# Mutating a minibinder against a Leptospira receiver domain

The target is a response regulator receiver domain-containing protein from Leptospira, possibly a single domain of the full protein. Its binding site comprises a β-strand and the neighboring helices and loops.

Target sequence: MVPNSIDQLIQEVESQATELSKDEKVYKIVMVDDIKSISSSMKRELTFVSRKLDNVKLSIVDIQDPEIAYEYLQKCKPDLLISDVKMPYLTGDKLVEAVKKLYPDLPVIVVTGFATKENILSVYKSDKNSIILSKPWEPERLVGAVNQMLGTNFQWND

Starting binder, 77 residues: PPEIEIESSLEPYKDSDGKPYFRFFVKGVNLTKNHTLELYARIQIIDDNSTEEEQRQRTLKKKNESVATLIEAFENQ

Co-folded model of the target and the binder:
Amino acid sequence: MVPNSIDQLIQEVESQATELSKDEKVYKIVMVDDIKSISSSMKRELTFVSRKLDNVKLSIVDIQDPEIAYEYLQKCKPDLLISDVKMPYLTGDKLVEAVKKLYPDLPVIVVTGFATKENILSVYKSDKNSIILSKPWEPERLVGAVNQMLGTNFQWND
Amino acid sequence: PPEIEIESSLEPYKDSDGKPYFRFFVKGVNLTKNHTLELYARIQIIDDNSTEEEQRQRTLKKKNESVATLIEAFENQ
Repeated sequence: MVPNSIDQLIQEVESQATELSKDEKVYKIVMVDDIKSISSSMKRELTFVSRKLDNVKLSIVDIQDPEIAYEYLQKCKPDLLISDVKMPYLTGDKLVEAVKKLYPDLPVIVVTGFATKENILSVYKSDKNSIILSKPWEPERLVGAVNQMLGTNFQWND
Repeated sequence: PPEIEIESSLEPYKDSDGKPYFRFFVKGVNLTKNHTLELYARIQIIDDNSTEEEQRQRTLKKKNESVATLIEAFENQ
């Protein structure tokens, strides 16, 4: 997941997209959480539901370092950003604020340890149209938030 | 003052081990500015020394605090 350069990460993501048929829609998601097990769990859940649909796919890039995430996002606009708020050095609300200046219309889902007043106010300051999920989350809530932000119809039910 | 809609709920749920927990949902819409904030939260405050009603009340308190915070955020725009 953490390639030696941002250019290498971009190339890996773009190589996945070149195999598209014209009947497939690929949504690009960037996930930022400094805890790998958290981002891997979210990626696993979203990958699971994307495999159920033949005409819609998710391309998911999970990044633990928010500075690397910002550098990636300066070069590649995703369709959705999923970010934690509390990360070392560069907090997720500062990441979201910076990214929203680049892409004012970019949908953002925030995933946080607790729904504190501080976290809610910080997210609203950074993004005026957002969904906040607390940790731990239910997979159906994560999938529902993604559907809402992307206009997709993935289903967790099994 | 802005026109604000709030939807909130609190409900019991069970984790993968079958243990009961409480979760809440809050959605705020600032209709004047067309801003929306949704919060889906689960409170991991259950311990062996608290009753289900005490846990429900703690979750309810957090839900109501979140509602107040959303209203404050919308009104300070």

The binder's third strand pairs with the target strand that runs from Asn129 to Ser134, while the binder's helix lies against target Lys117, Ile120, Leu121 and Tyr124. All structures and binding changes here are computed, not measured. Each variant is compared with its parent, the best design so far.

## 1. L39E

Problem: Is L39E bad news for binding?

Solution: Yes, predicted binding suffers badly. Binder Leu39, on the pairing strand, rests against target Ala115 and Ile132. With glutamate, no reliable complex is predicted, probably because burying a charge against these nonpolar residues is costly.

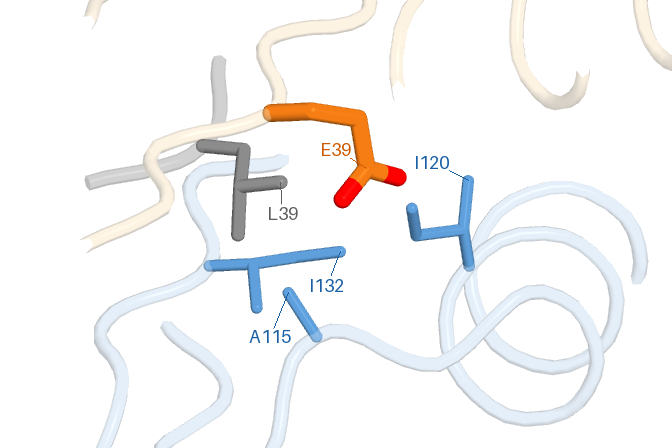
L39E is overlaid on the parent's pose near target Ala115, Ile120 and Ile132, with the old side chain gray, the new one orange and target residues blue. In every panel, a dashed line is a polar contact in that particular model; the text follows the consensus of the predictions, so the two can differ.

## 2. L37V

Problem: In which direction, if any, does L37V move binding?

Solution: Neither way, by prediction, so the parent stays. Binder Leu37, also on the pairing strand, touches target Tyr124 and Ile132, while the shorter valine keeps only Tyr124. New contacts may compensate: binder Arg42 forms a salt bridge with target Glu138, and binder Leu70 meets target Ile120.

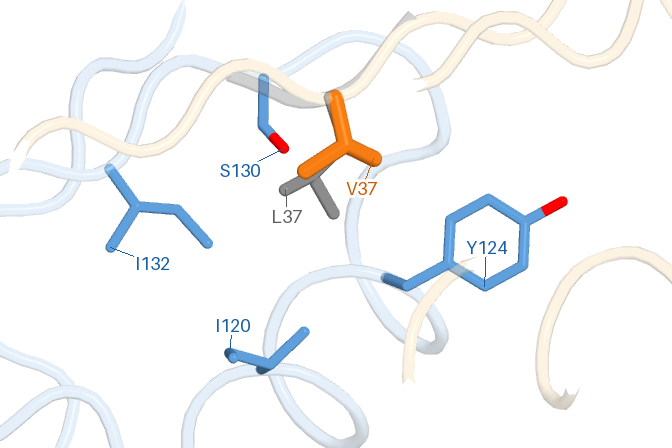
L37V is shown with target Ile120, Tyr124, Ser130 and Ile132.

## 3. Y40V

Problem: Would Y40V compromise the binder's hold on the target?

Solution: Yes, the hold is expected to weaken. Binder Tyr40 lies against target Ile131, Leu133 and Arg141, and its backbone hydrogen-bonds to those of target Ile132 and Ser134. The variant docks differently, with no lasting contact from Val40, suggesting that the large ring helps seat the strand.

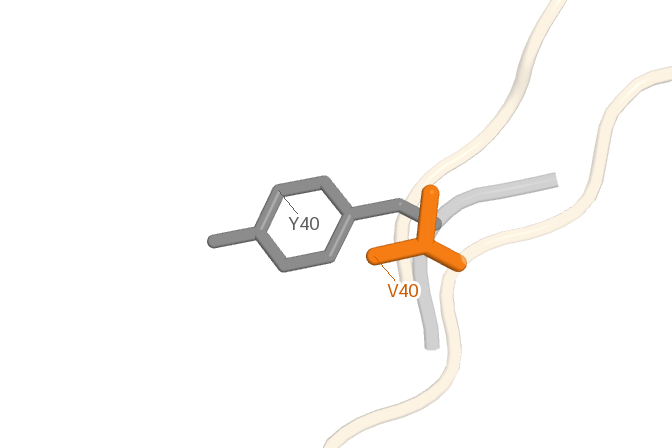
Y40V is shown with the parent overlaid on the new pose and no target residue close enough to draw.

## 4. F74V

Problem: Does F74V strengthen binding?

Solution: No, modelled binding gets much weaker. Phe74, on the binder's helix, sits against target Tyr124, and the valine variant has no dependable placement. Valine likely lacks the reach of the aromatic ring, and it also suits helices less well.

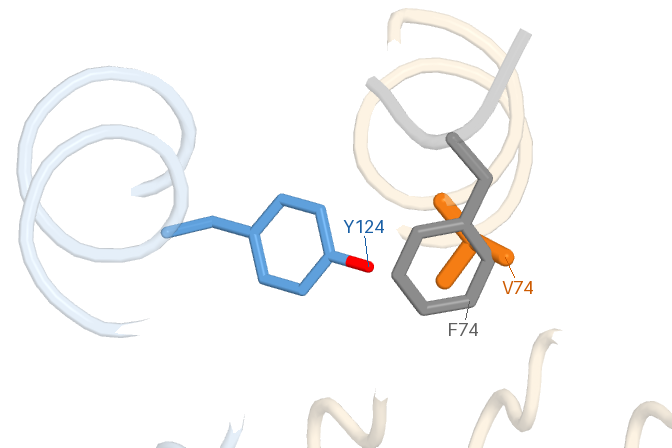
F74V is shown with target Tyr124.

## 5. N34G

Problem: What does N34G do to binding?

Solution: It enhances predicted binding, and this variant becomes the parent. Binder Asn34, early in the pairing strand, only grazes target Asn129, and glycine makes no steady contact. Elsewhere, binder Arg23 is no longer near the like-charged target Arg141, and binder Arg42 loses its packing against target Pro136. Reduced repulsion or glycine's backbone freedom may help, but the contacts do not settle the cause.

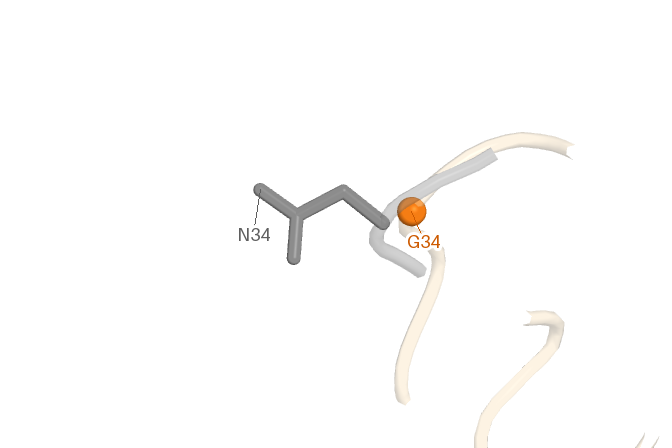
N34G is shown with no target residue close enough to draw.

## 6. H35Y

Problem: Does H35Y spell trouble for binding?

Solution: Yes, computed binding suffers severely. His35, on the binder's pairing strand, hydrogen-bonds to target Tyr124 and nestles against it and target Lys128. The variant yields no trustworthy complex, perhaps because tyrosine is too long to reproduce that fit and hydrogen bond.

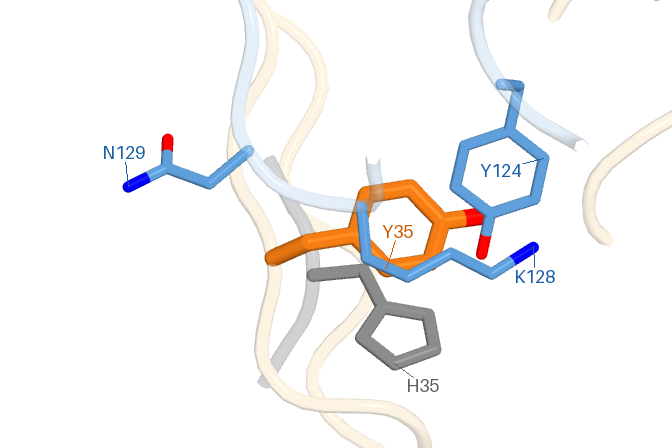
H35Y is overlaid on the parent's pose near target Tyr124, Lys128 and Asn129.

## 7. Y40E

Problem: Which way, if any, does binding shift with Y40E?

Solution: Steeply downward, in the prediction. The ring of binder Tyr40 covers target Ile131, Leu133 and Arg141, and with glutamate no convincing bound arrangement emerges. Although glutamate could in principle pair with the arginine, it is probably a poor cover for the nonpolar residues.

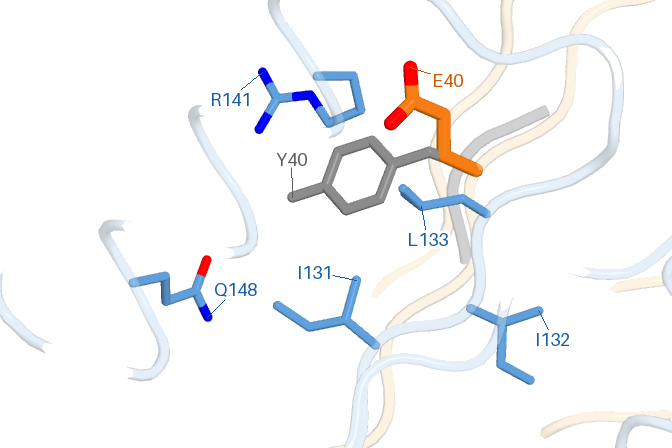
Y40E is overlaid on the parent's pose near target Ile131, Ile132, Leu133, Arg141 and Gln148.

## 8. T69S

Problem: Is T69S likely to loosen the binder's hold?

Solution: No, the predicted hold stays about the same, and the parent is kept. Thr69, on the binder's helix, touches target Lys117, Ile120 and Leu121. Serine, lacking a methyl group, gives up Leu121, but binder Ala73 picks up that contact, which may balance the loss.

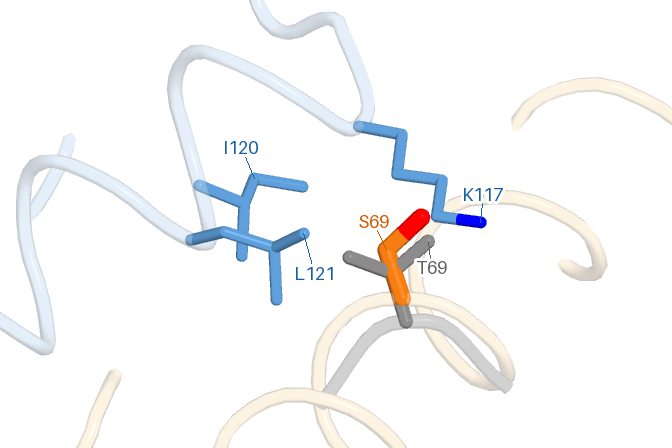
T69S is shown with target Lys117, Ile120 and Leu121.

## 9. F74K

Problem: Does F74K make binding stronger?

Solution: No, binding is predicted to be far weaker. A flexible, charged side chain replaces the binder ring that meets target Tyr124, and the binder cannot be placed reliably. Since both long lysine and nonpolar valine fare badly, a large nonpolar or aromatic surface seems to matter here.

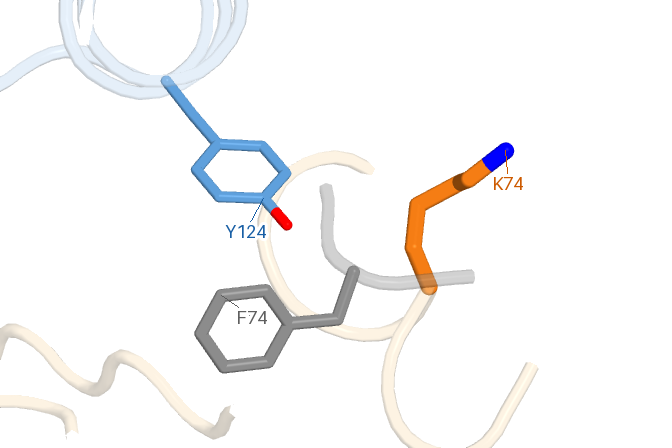
F74K is overlaid on the parent's pose near target Tyr124.

## 10. Y40N

Problem: How does Y40N affect binding?

Solution: It greatly impairs modelled binding. Binder Tyr40 spans target Ile131, Leu133 and Arg141, whereas small, polar asparagine leaves the docking unresolved. Valine, glutamate and asparagine all fall short of their parents, which points to the broad ring as the useful feature.

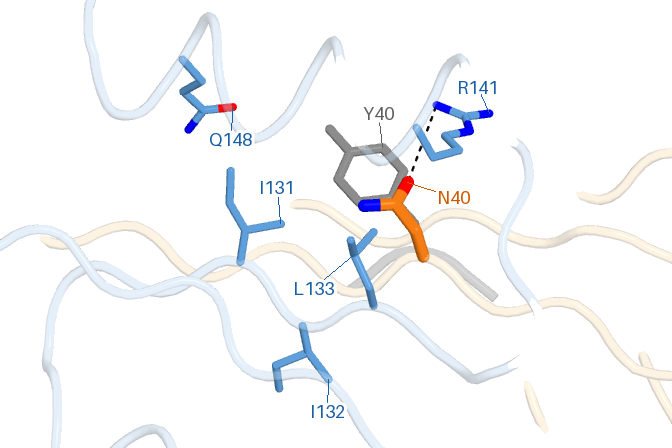
Y40N is shown with target Ile131, Ile132, Leu133, Arg141 and Gln148.

## 11. E72Y

Problem: Is E72Y bad news for the interaction?

Solution: Yes, predicted binding drops sharply. Glu72, on the binder's helix, forms a salt bridge with target Lys117, and the tyrosine variant gives no credible complex. Losing that charge pairing is the likely cause.

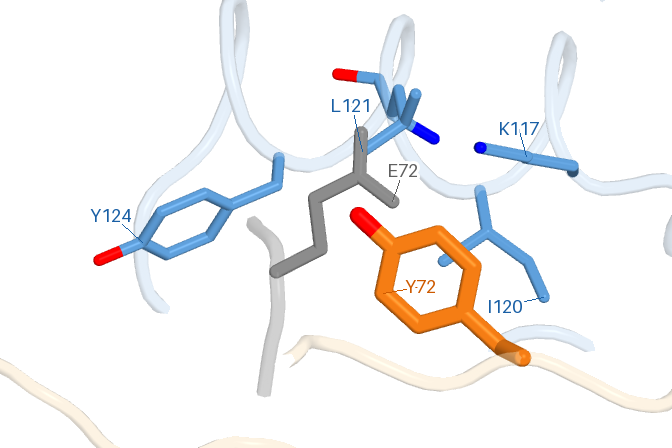
E72Y is overlaid on the parent's pose near target Lys117, Ile120, Leu121 and Tyr124.

## 12. Q77D

Problem: For Q77D, what is the direction of any change in binding?

Solution: Upward: computed binding improves, and Q77D joins N34G in the parent. Gln77, the binder's last residue, leans on target Tyr124. Aspartate keeps that contact and adds a hydrogen bond to Tyr124 and a salt bridge with target Lys128, plausibly explaining the gain. Binder Thr36 also gains a hydrogen bond to target Asn129 while losing its backbone pairing with target Ser130.

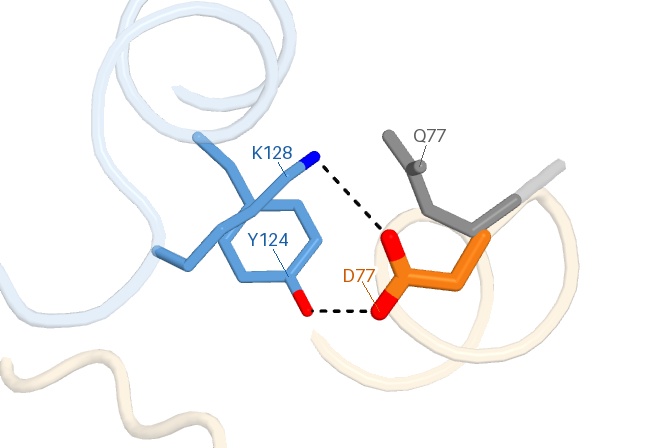
Q77D is shown with target Tyr124 and Lys128.

## 13. L39I

Problem: Would L39I undermine the binder's grip?

Solution: Unlikely; the modelled grip is about the same, so leucine stays. In this parent, binder Leu39 touches target Ala115, Ile120 and Ile132, and isoleucine loses only Ala115. Set beside L39E, this suggests that nonpolar character matters more here than exact shape.

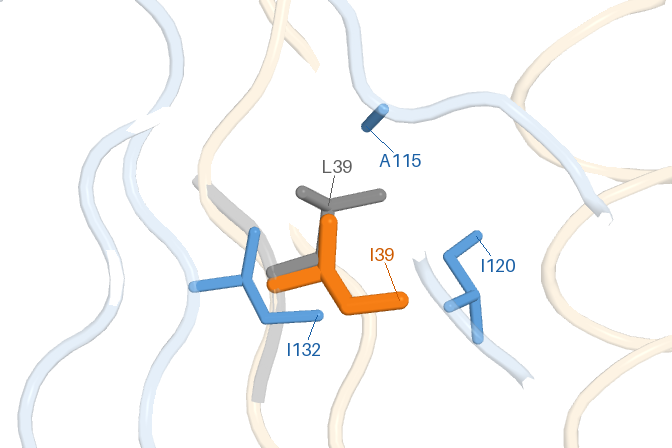
L39I is shown with target Ala115, Ile120 and Ile132.

## 14. N30T

Problem: Does N30T strengthen binding to the target?

Solution: No, predicted binding becomes much weaker. Asn30, on the binder's second strand, has no persistent target contact, yet the threonine variant cannot be docked with confidence. The contacts do not explain this, though an effect on the binder's own fold is possible.

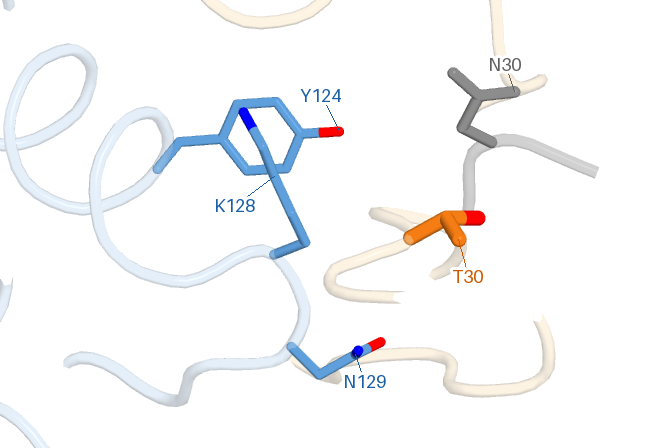
N30T is overlaid on the parent's pose near target Tyr124, Lys128 and Asn129.

## 15. Y21W

Problem: What effect does Y21W have on binding?

Solution: It greatly enhances predicted binding and is carried forward. Tyr21, on the binder's second strand, just brushes target Glu138, whereas tryptophan settles against target Pro136. Binder Arg42 trades its backbone hydrogen bond to target Ser134 for hydrogen bonds to the backbone of target Pro136 and Trp137, and binder Arg23 stops packing against target Glu138. Aromatic rings pack well on proline, so the larger ring and the new bonds probably help secure this target loop.

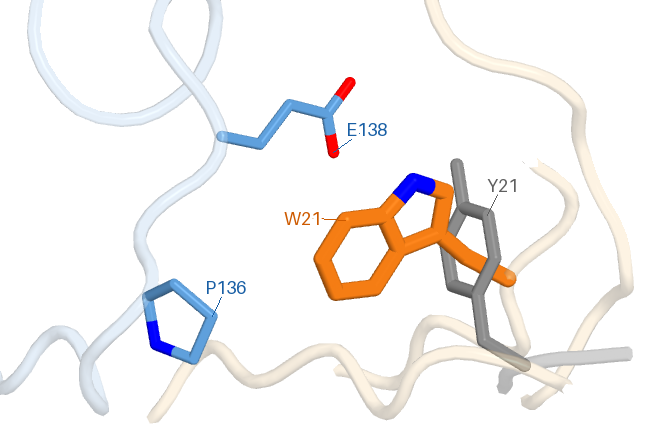
Y21W is shown with target Pro136 and Glu138.

## 16. D77K

Problem: Does D77K bode ill for binding?

Solution: Yes, binding is expected to suffer heavily, so aspartate stays. Binder Lys77 still touches target Tyr124 but loses aspartate's hydrogen bond to it and the salt bridge with target Lys128, which it may now repel. The hydrogen bond from binder Thr36 to target Asn129 also goes, as does the packing of binder Leu37 and Glu72 against target Tyr124 and Leu121, respectively.

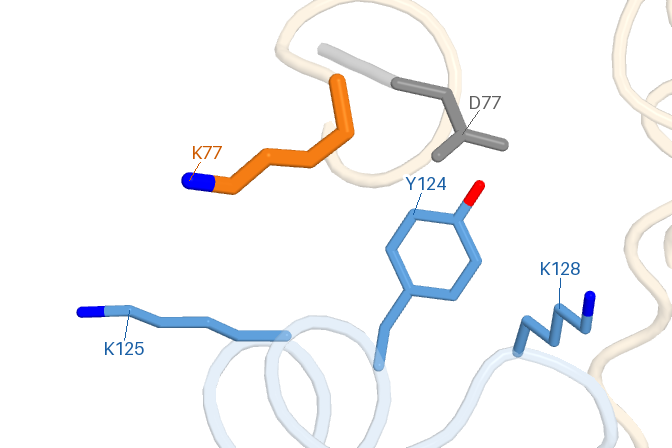
D77K is shown with target Tyr124, Lys125 and Lys128.

## The final design

The best design is variant 15, which combines Y21W, N34G and Q77D and is predicted to bind far better than the start.

Final sequence: PPEIEIESSLEPYKDSDGKPWFRFFVKGVNLTKGHTLELYARIQIIDDNSTEEEQRQRTLKKKNESVATLIEAFEND

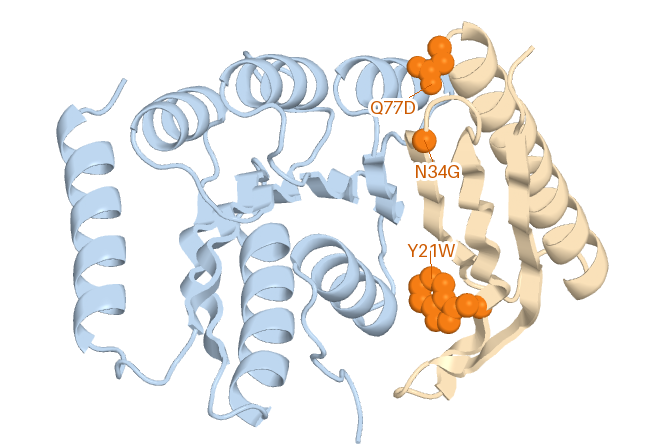
The final complex shows the target in pale blue and the binder in pale orange, with the changes Y21W, N34G and Q77D as orange spheres.

## What this target wants

The predictions favor a binder strand that pairs with the target through the backbones of binder Thr36, Glu38 and Tyr40. Along it, they favor nonpolar side chains at 37 and 39, tyrosine at 40 over target Ile131 and Leu133, and glycine over asparagine at 34. Binder Trp21 and Arg42 suit the loop around target Pro136.

Around target Tyr124, the preferred binder residues are His35, Phe74 and Asp77. Acidic side chains at binder positions 72 and 77 complement target Lys117 and Lys128, while position 69 accepts threonine or serine.

The predictions argue against placing an acid at binder position 39, removing the rings at 40 or 74, enlarging His35 to tyrosine, dropping the charge at 72 or reversing it at 77. They also favor keeping binder Asn30, even though it makes no steady contact with the target.